# A minibinder against Streptomyces avermitilis single-stranded DNA-binding protein 2

The target is single-stranded DNA-binding protein 2 (SSB domain) from Streptomyces avermitilis.

Target sequence: MNETIVCVVGNVATRPVYRELASGASARFRLAVTSRYWDREKSEWKDGHTNFFTVWANRALATNVGASLSVGDPVVVQGRLKVRTEAREGQNWTSADIDALAVGHDL

Starting binder: SPRLRRVLRRRPAVRAEYDRLVAQYGKENIRVAAVFSGEGRSFWLEIRNPDGTAIILAIVPDN

The predicted pose of the binder on its target:
């Protein structure tokens, strides 16, 4: 089986939630990734669709994420993409999750 | 950016790559990210296109 590896650039949408689990430290945050397109009539770049991802970080990465990221921060995330559907309250919910391998803050 | 200037001043290898890429692609197109992973800290030098896409051009380890 092959992992789906992605590298995305976006902005932190929620303050990271940090927790200690039996398996080690964990952190998660939402990431907003907005595409841009060229508007020919106005000769300008405009914002297009925004994808939201839930980014998960573990162990040392979780600690770094929890200590360094704030809402709005421009970041790069590389990781394994997983699309999941779960039943909640009698309805199916679909989420796009990234299990992070690397998280960077734009300088 | 004050953070970028600090990194470039303190890290000759990052500065060398940054100067090379800026000369080739233009300063306004080059971004630097400070990145943490299971392998530690590194600096990613990227082209950022106006449409928001990015291409990683160099990765410079922090040690």
């Amino acid at each position: 089986m092959n992992e789906t590896i992605v590298c995305v650039v976006g902005n932190v949408a929620t303050r990271p939630v940090y927790r200690e689990l039996a398996s080690g430290a964990s952190a998660r945050f939402r990431l907003a990734v907005t595409s841009r397109y060229w508007d020919r009539e106005k000769s300008e770049w405009k914002d297009g669709h925004t994808n939201f991802f839930t980014v998960w970080a573990n162990r040392a990465l979780a600690t770094n994420v929890g200590a360094s990221l704030s809402v709005g921060d421009p970041v790069v995330v590389q990781g394994r993409l997983k699309v999941r559907t779960e039943a909640r309250e009698g309805q199916n919910w679909t989420s796009a999750d990234i299990d992070a391998l690397a998280v960077g803050h734009d300088l | 950016s004050p953070r970028l200037r600090r990194v470039l001043r303190r890290r000759p290898a990052v500065r060398a790559e940054y100067d090379r890429l800026v000369a080739q692609y233009g300063k306004e197109n080059i971004r630097v990210a400070a990145v943490f992973s299971g392998e530690g800290r590194s600096f990613w030098l990227e082209i950022r296109n106006p449409d928001g896409t990015a291409i990683i051009l160099a990765i410079v380890p922090d040690n």

All structures and outcomes here are computational predictions of the interface, not measurements.

## Along the target's C-terminal stretch

Once F43Y is made in the starting binder, the predicted interaction is greatly strengthened, and this candidate becomes the reference. Either ring, on the binder's second strand, rests against target L107, and the added hydroxyl has no evident target partner. The gains lie elsewhere: binder P50, G52 and A54 form backbone-to-backbone hydrogen bonds with target R36, V9 and C7. That pairing may account for the improvement, though the local contacts do not explain how tyrosine brings it about.

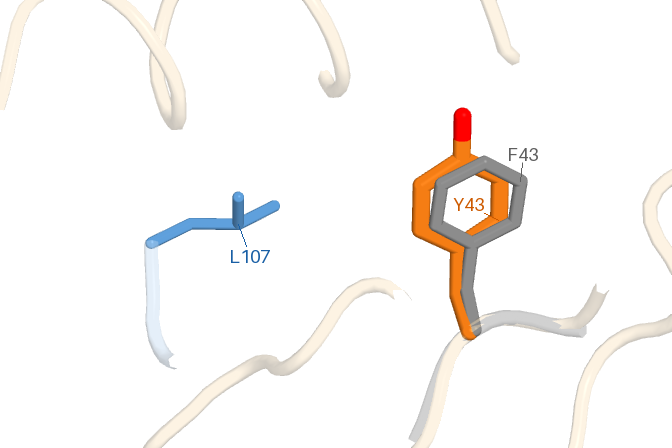
F43Y beside target L107, with the old side chain gray, the new one orange and the target blue. Throughout, dashed lines are the polar contacts of just the one model drawn; only those that persist from model to model count as bonds in the text.

The S37V candidate is scored next, and the computed verdict is strongly detrimental. Serine in this binder loop sits against target A102, whereas valine only grazes L101 and A102. Binder Y43 also leaves target L107, so the branched side chain may disturb how the binder seats.

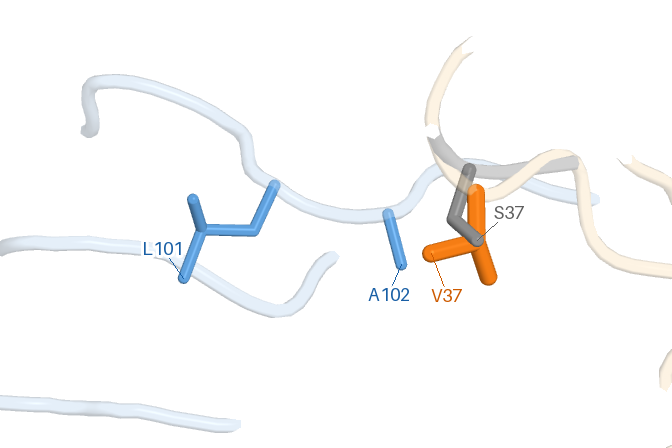
S37V with target L101 and A102.

The F36V candidate is predicted to bind far less tightly than the reference. Valine, on the binder's first strand, keeps the backbone hydrogen bond to target V103 and still meets L61 and N64 on the target's helix, but cannot reach A60. Farther off, binder P50 and G52 lose their new backbone pairing, which may matter more than the missing ring.

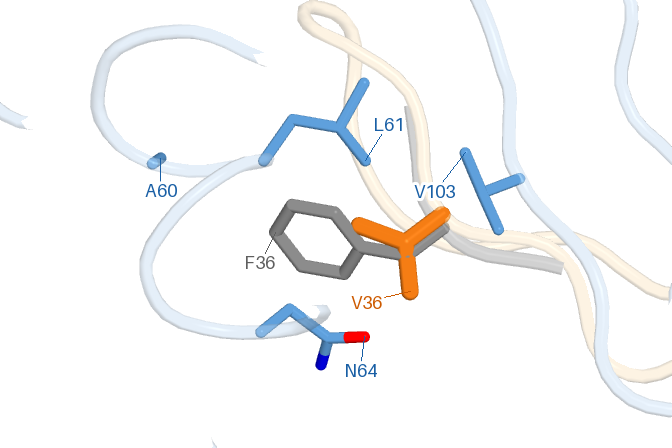
F36V with target A60, L61, N64 and V103.

## The strands facing target C7 and V9

From what the model says, A54I likely diminishes binding a great deal. Alanine on the binder's third strand pairs with the backbone of target C7. Isoleucine trades that bond for contact with target V9, and binder G52 loses its bond to V9 too. In this setting, the added bulk seems to hold the strands apart.

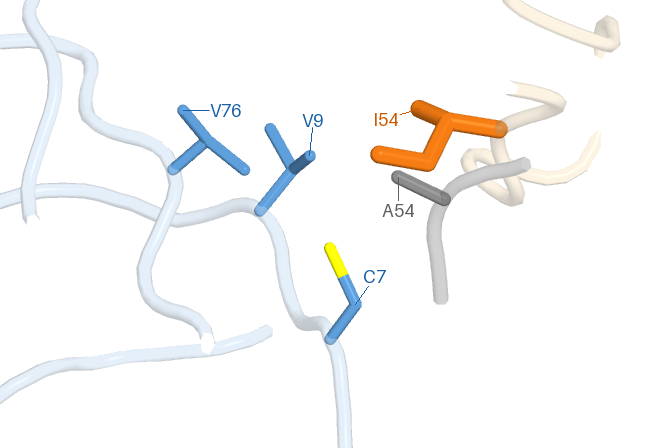
A54I with target C7, V9 and V76.

What is modeled next is T53F, and it appears to impair binding severely. The binder's threonine only brushes target C7 and V8, and phenylalanine finds no stable partner. Binder W44 loses target V76 and binder R48 loses target V9, which suggests that accommodating the ring shifts the whole pose.

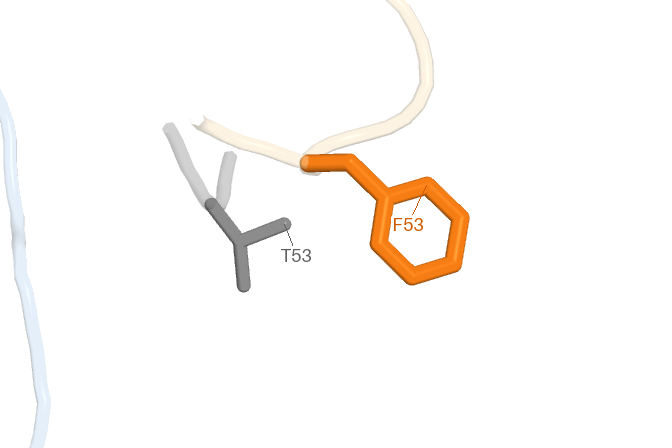
T53F, with the old binder laid onto the new pose and no target residue near enough to draw.

Once F36V/E46F/R48F is made, the predicted interaction is slightly strengthened, and all three mutations pass into the reference. On the binder's second strand, E46 had placed a negative charge near target D106; phenylalanine removes that repulsion and lies against target V9. Binder F48 also touches V9 but gives up arginine's hydrogen bond to the target T34 backbone, while binder V36 again loses target A60. Since F36V alone was so costly, the other two together appear to compensate.

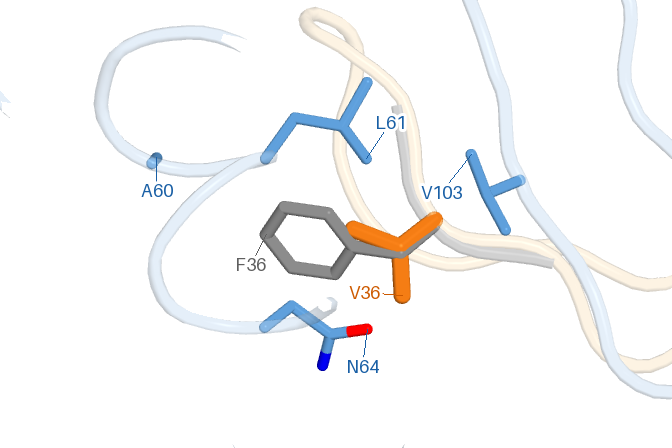
F36V, one of the three mutations, with target A60, L61, N64 and V103.

For L4V/S37L/A54I, the computed verdict is strongly detrimental. Binder V4, in the first helix, still touches target L107, and binder L37 still touches target A102. Binder I54 keeps its backbone bond this time and contacts target C7 and V9, although binder I56 loses C7. These contacts hardly explain so large a loss. Positions 37 and 54 both fared badly with larger side chains before, but no mutation can be singled out here.

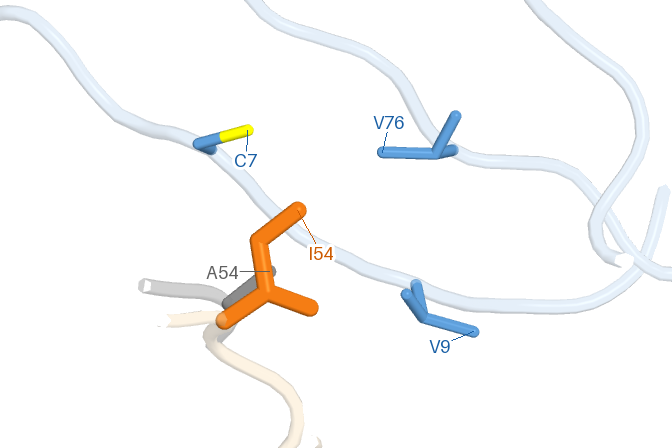
A54I, one of the three mutations, with target C7, V9 and V76.

## The first two binder strands and the target helix

The V36F candidate is predicted to bind about as tightly as the reference, so valine stays. The restored ring regains target A60, while binder S37 slips off target A102. A choice that mattered greatly before is now neutral, so its effect evidently depends on the rest of the binder.

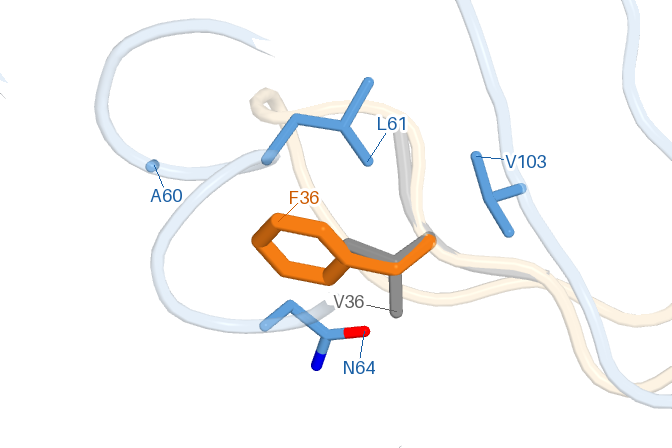
V36F with target A60, L61, N64 and V103.

According to the model, W44Q likely diminishes binding. Tryptophan on the binder's second strand spans target V76, Q78 and A102, and glutamine holds none of them steadily. A broad, flat ring probably buries this patch of sheet as a flexible polar side chain cannot.

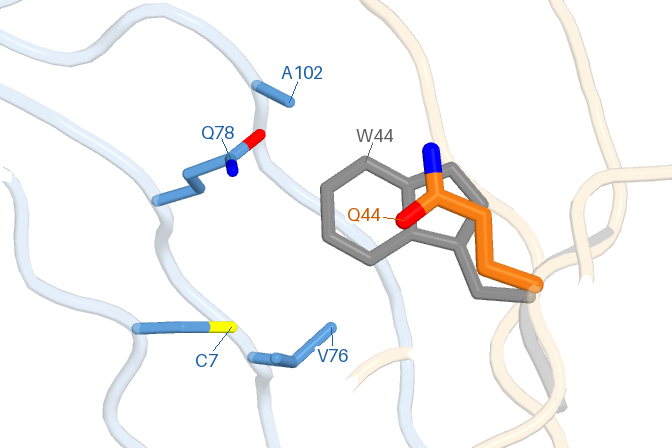
W44Q with target C7, V76, Q78 and A102.

Modeled next is V32F, which appears to impair binding. This first-strand position keeps its backbone bond to target L107, and the ring adds contact with that leucine. However, binder L4 and A34 both lose L107, so one large side chain seems to crowd out two smaller ones.

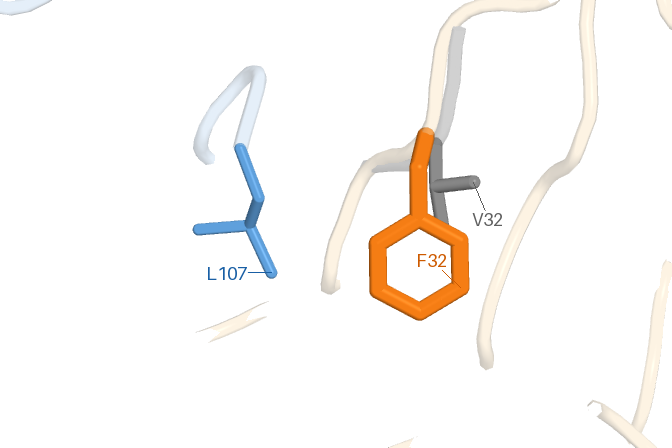
V32F with target L107.

Once V36S is made, the predicted interaction is preserved, and the reference stands. Serine exchanges valine's packing against target L61 and N64 for a hydrogen bond to N64, keeping the backbone bond to V103. Asparagine's amide offers a polar partner, which may make this an even trade.

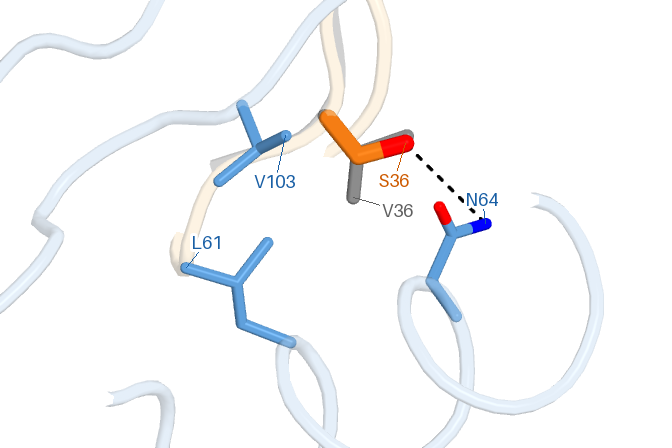
V36S with target L61, N64 and V103.

For A34R, the computed verdict is inconsequential, and alanine stays. Arginine keeps the first strand's backbone bond to target H105, but both it and binder L4 lose contact with target L107. Backbone pairing may be the main contribution of this position.

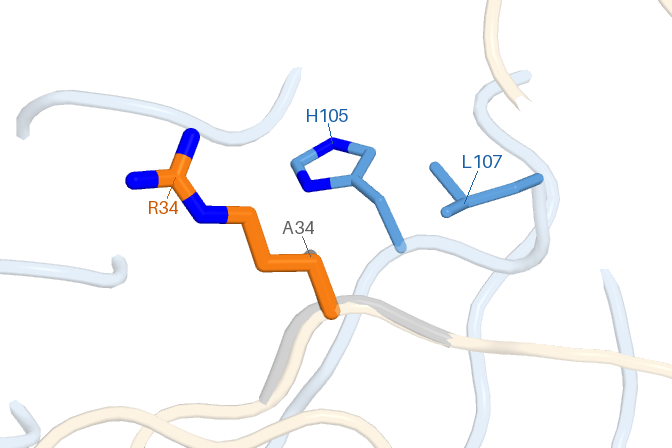
A34R with target H105 and L107.

The V36I candidate is expected to bind about as tightly as the reference and is not adopted. Like valine, isoleucine meets target L61 and N64 and pairs with V103; its extra carbon finds no new partner.

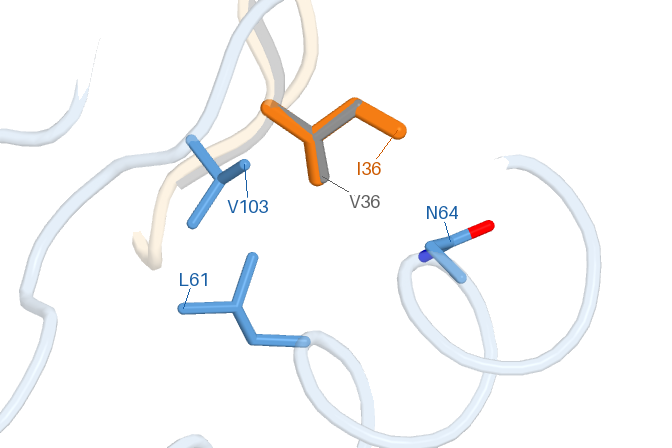
V36I with target L61, N64 and V103.

## Across the sheet, from target V9 to N64

From what the model says, F48R likely enhances binding slightly, and this candidate becomes the reference. The restored arginine still lies against target V9 and adds hydrogen bonds to the backbone of V9 and T34, while binder A54 gains packing with target C7. Arginine plausibly suits the site because it combines a nonpolar stem with a tip that donates hydrogen bonds.

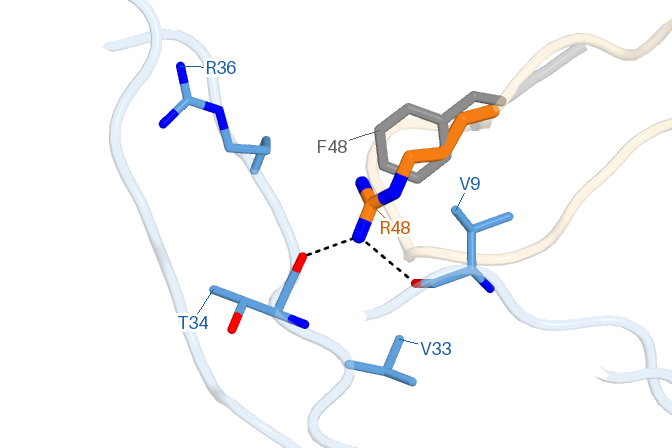
F48R with target V9, V33, T34 and R36.

What is modeled in this case is R6E/A34R/V36Y, and it appears to leave binding unaffected, so the reference stands. Position 6 in the binder's first helix has no lasting target contact with either charge. Binder R34 again keeps its bond to target H105 while losing L107, and binder Y36 reaches target A60 as phenylalanine did. The result fits the tolerance already seen at 34 and 36.

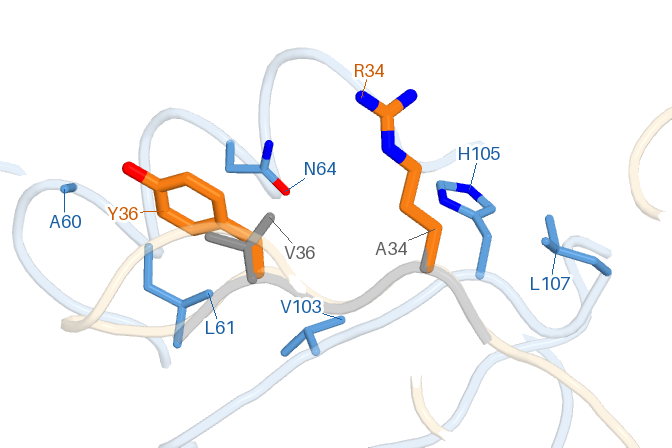
V36Y and A34R with target A60, L61, N64, V103, H105 and L107.

Once V36L/R48F/T53Y is made, the predicted interaction is badly undermined. Binder L36 keeps target N64 and V103 but loses L61. Binder Y53 only skims target C7, V8 and V9, and binder F46 and F48 both come away from V9, with arginine's hydrogen bonds gone as well. Phenylalanine at 48 cost little before, so the ring at 53 is a reasonable suspect, echoing T53F, though this candidate does not isolate it.

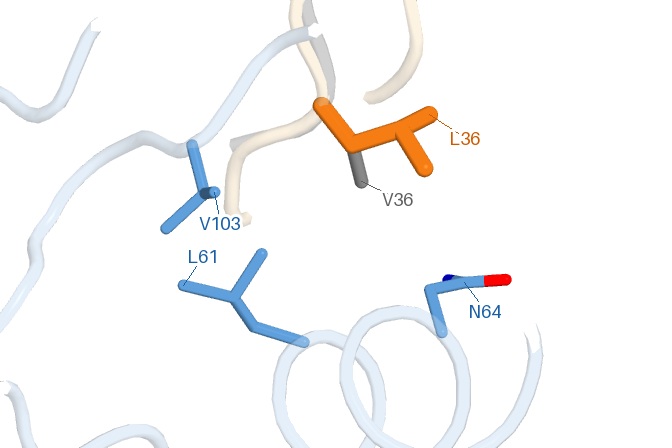
V36L, one of the three mutations, with target L61, N64 and V103.

Scoring R48M gives a predicted verdict of no real consequence, and arginine stays. Methionine keeps the contact with target V9 without the hydrogen bonds to V9 and T34. A long, flexible side chain may therefore be enough, and those bonds look dispensable.

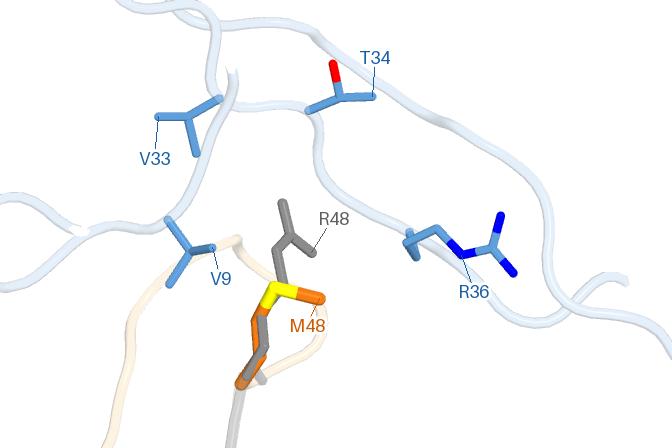
R48M with target V9, V33, T34 and R36.

The R41H candidate is predicted to bind about as tightly as the reference and is not carried forward. Either residue, early in the binder's second strand, makes only glancing contact with target N64, so there is probably little to gain or lose.

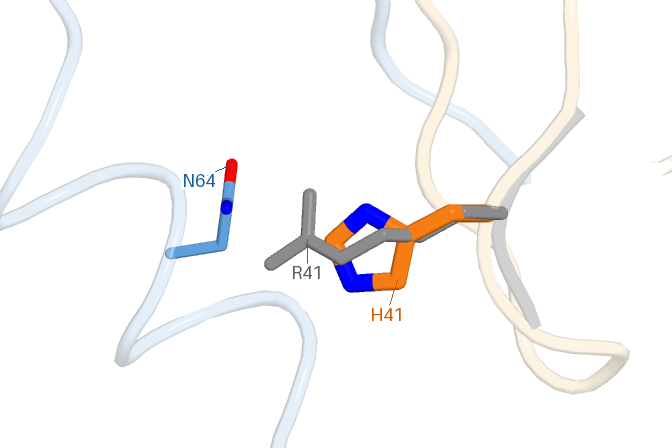
R41H with target N64.

By the model's account, V36F/S42A/F46Y likely has no effect on binding, and the reference is unchanged. Binder F36 regains target A60, and binder position 42 has no persistent target contact before or after. Binder Y46 keeps target V9, adds V76 and hydrogen-bonds to D106. Those additions bring no net gain, perhaps because binder A34 loses target L107 and binder I56 loses target C7.

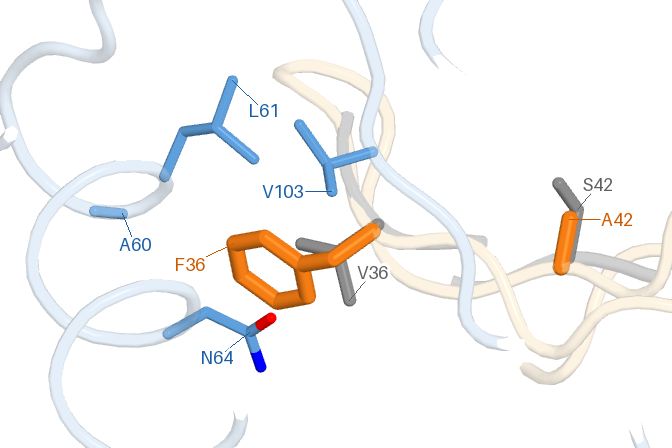
V36F and S42A with target A60, L61, N64 and V103.

## The whole interface

The best design is the reference left by F48R. It differs from the start by F36V/F43Y/E46F and is predicted to bind far better, with a confidently modeled interface.

Final binder: SPRLRRVLRRRPAVRAEYDRLVAQYGKENIRVAAVVSGEGRSYWLFIRNPDGTAIILAIVPDN

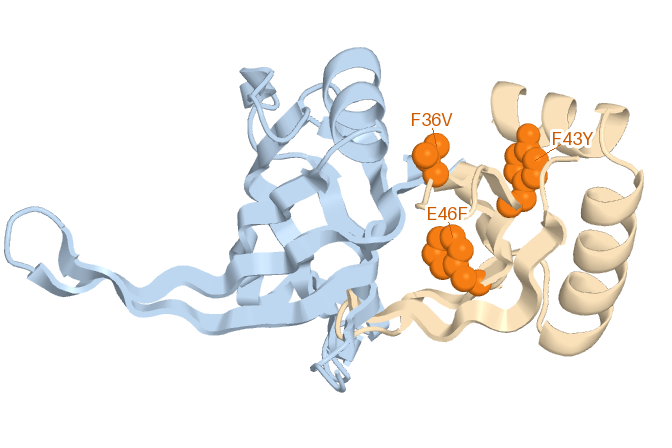
The final complex, with the target pale blue, the binder pale orange and the side chains changed by F36V/F43Y/E46F as orange spheres.

The predictions favor a binder that pairs its backbone with two stretches of the target. Binder positions 32, 34 and 36 bond to target L107, H105 and V103, while binder G52 and A54 bond to target V9 and C7. Nearby, binder P50 bonds to target R36 and rests against target W45.

Among binder side chains, they favor tyrosine at 43, the largest gain from a single mutation, and tryptophan at 44 to cover target V76, Q78 and A102. An uncharged aromatic at 46 appears to suit the surface by target V9 and D106 better than glutamate, although that change was never made alone. At 48, arginine or methionine serves against target V9, with phenylalanine slightly behind arginine. With F46 in place, position 36 accepts small polar, branched and aromatic residues, and 34 tolerates arginine.

The predictions disfavor added bulk at several binder positions in or beside the paired strands: phenylalanine at 32, an aromatic at 53, isoleucine at 54, and a larger hydrophobic residue in place of S37. Keeping these side chains small, and the backbone pairing intact, is expected to serve better than reaching for extra contacts.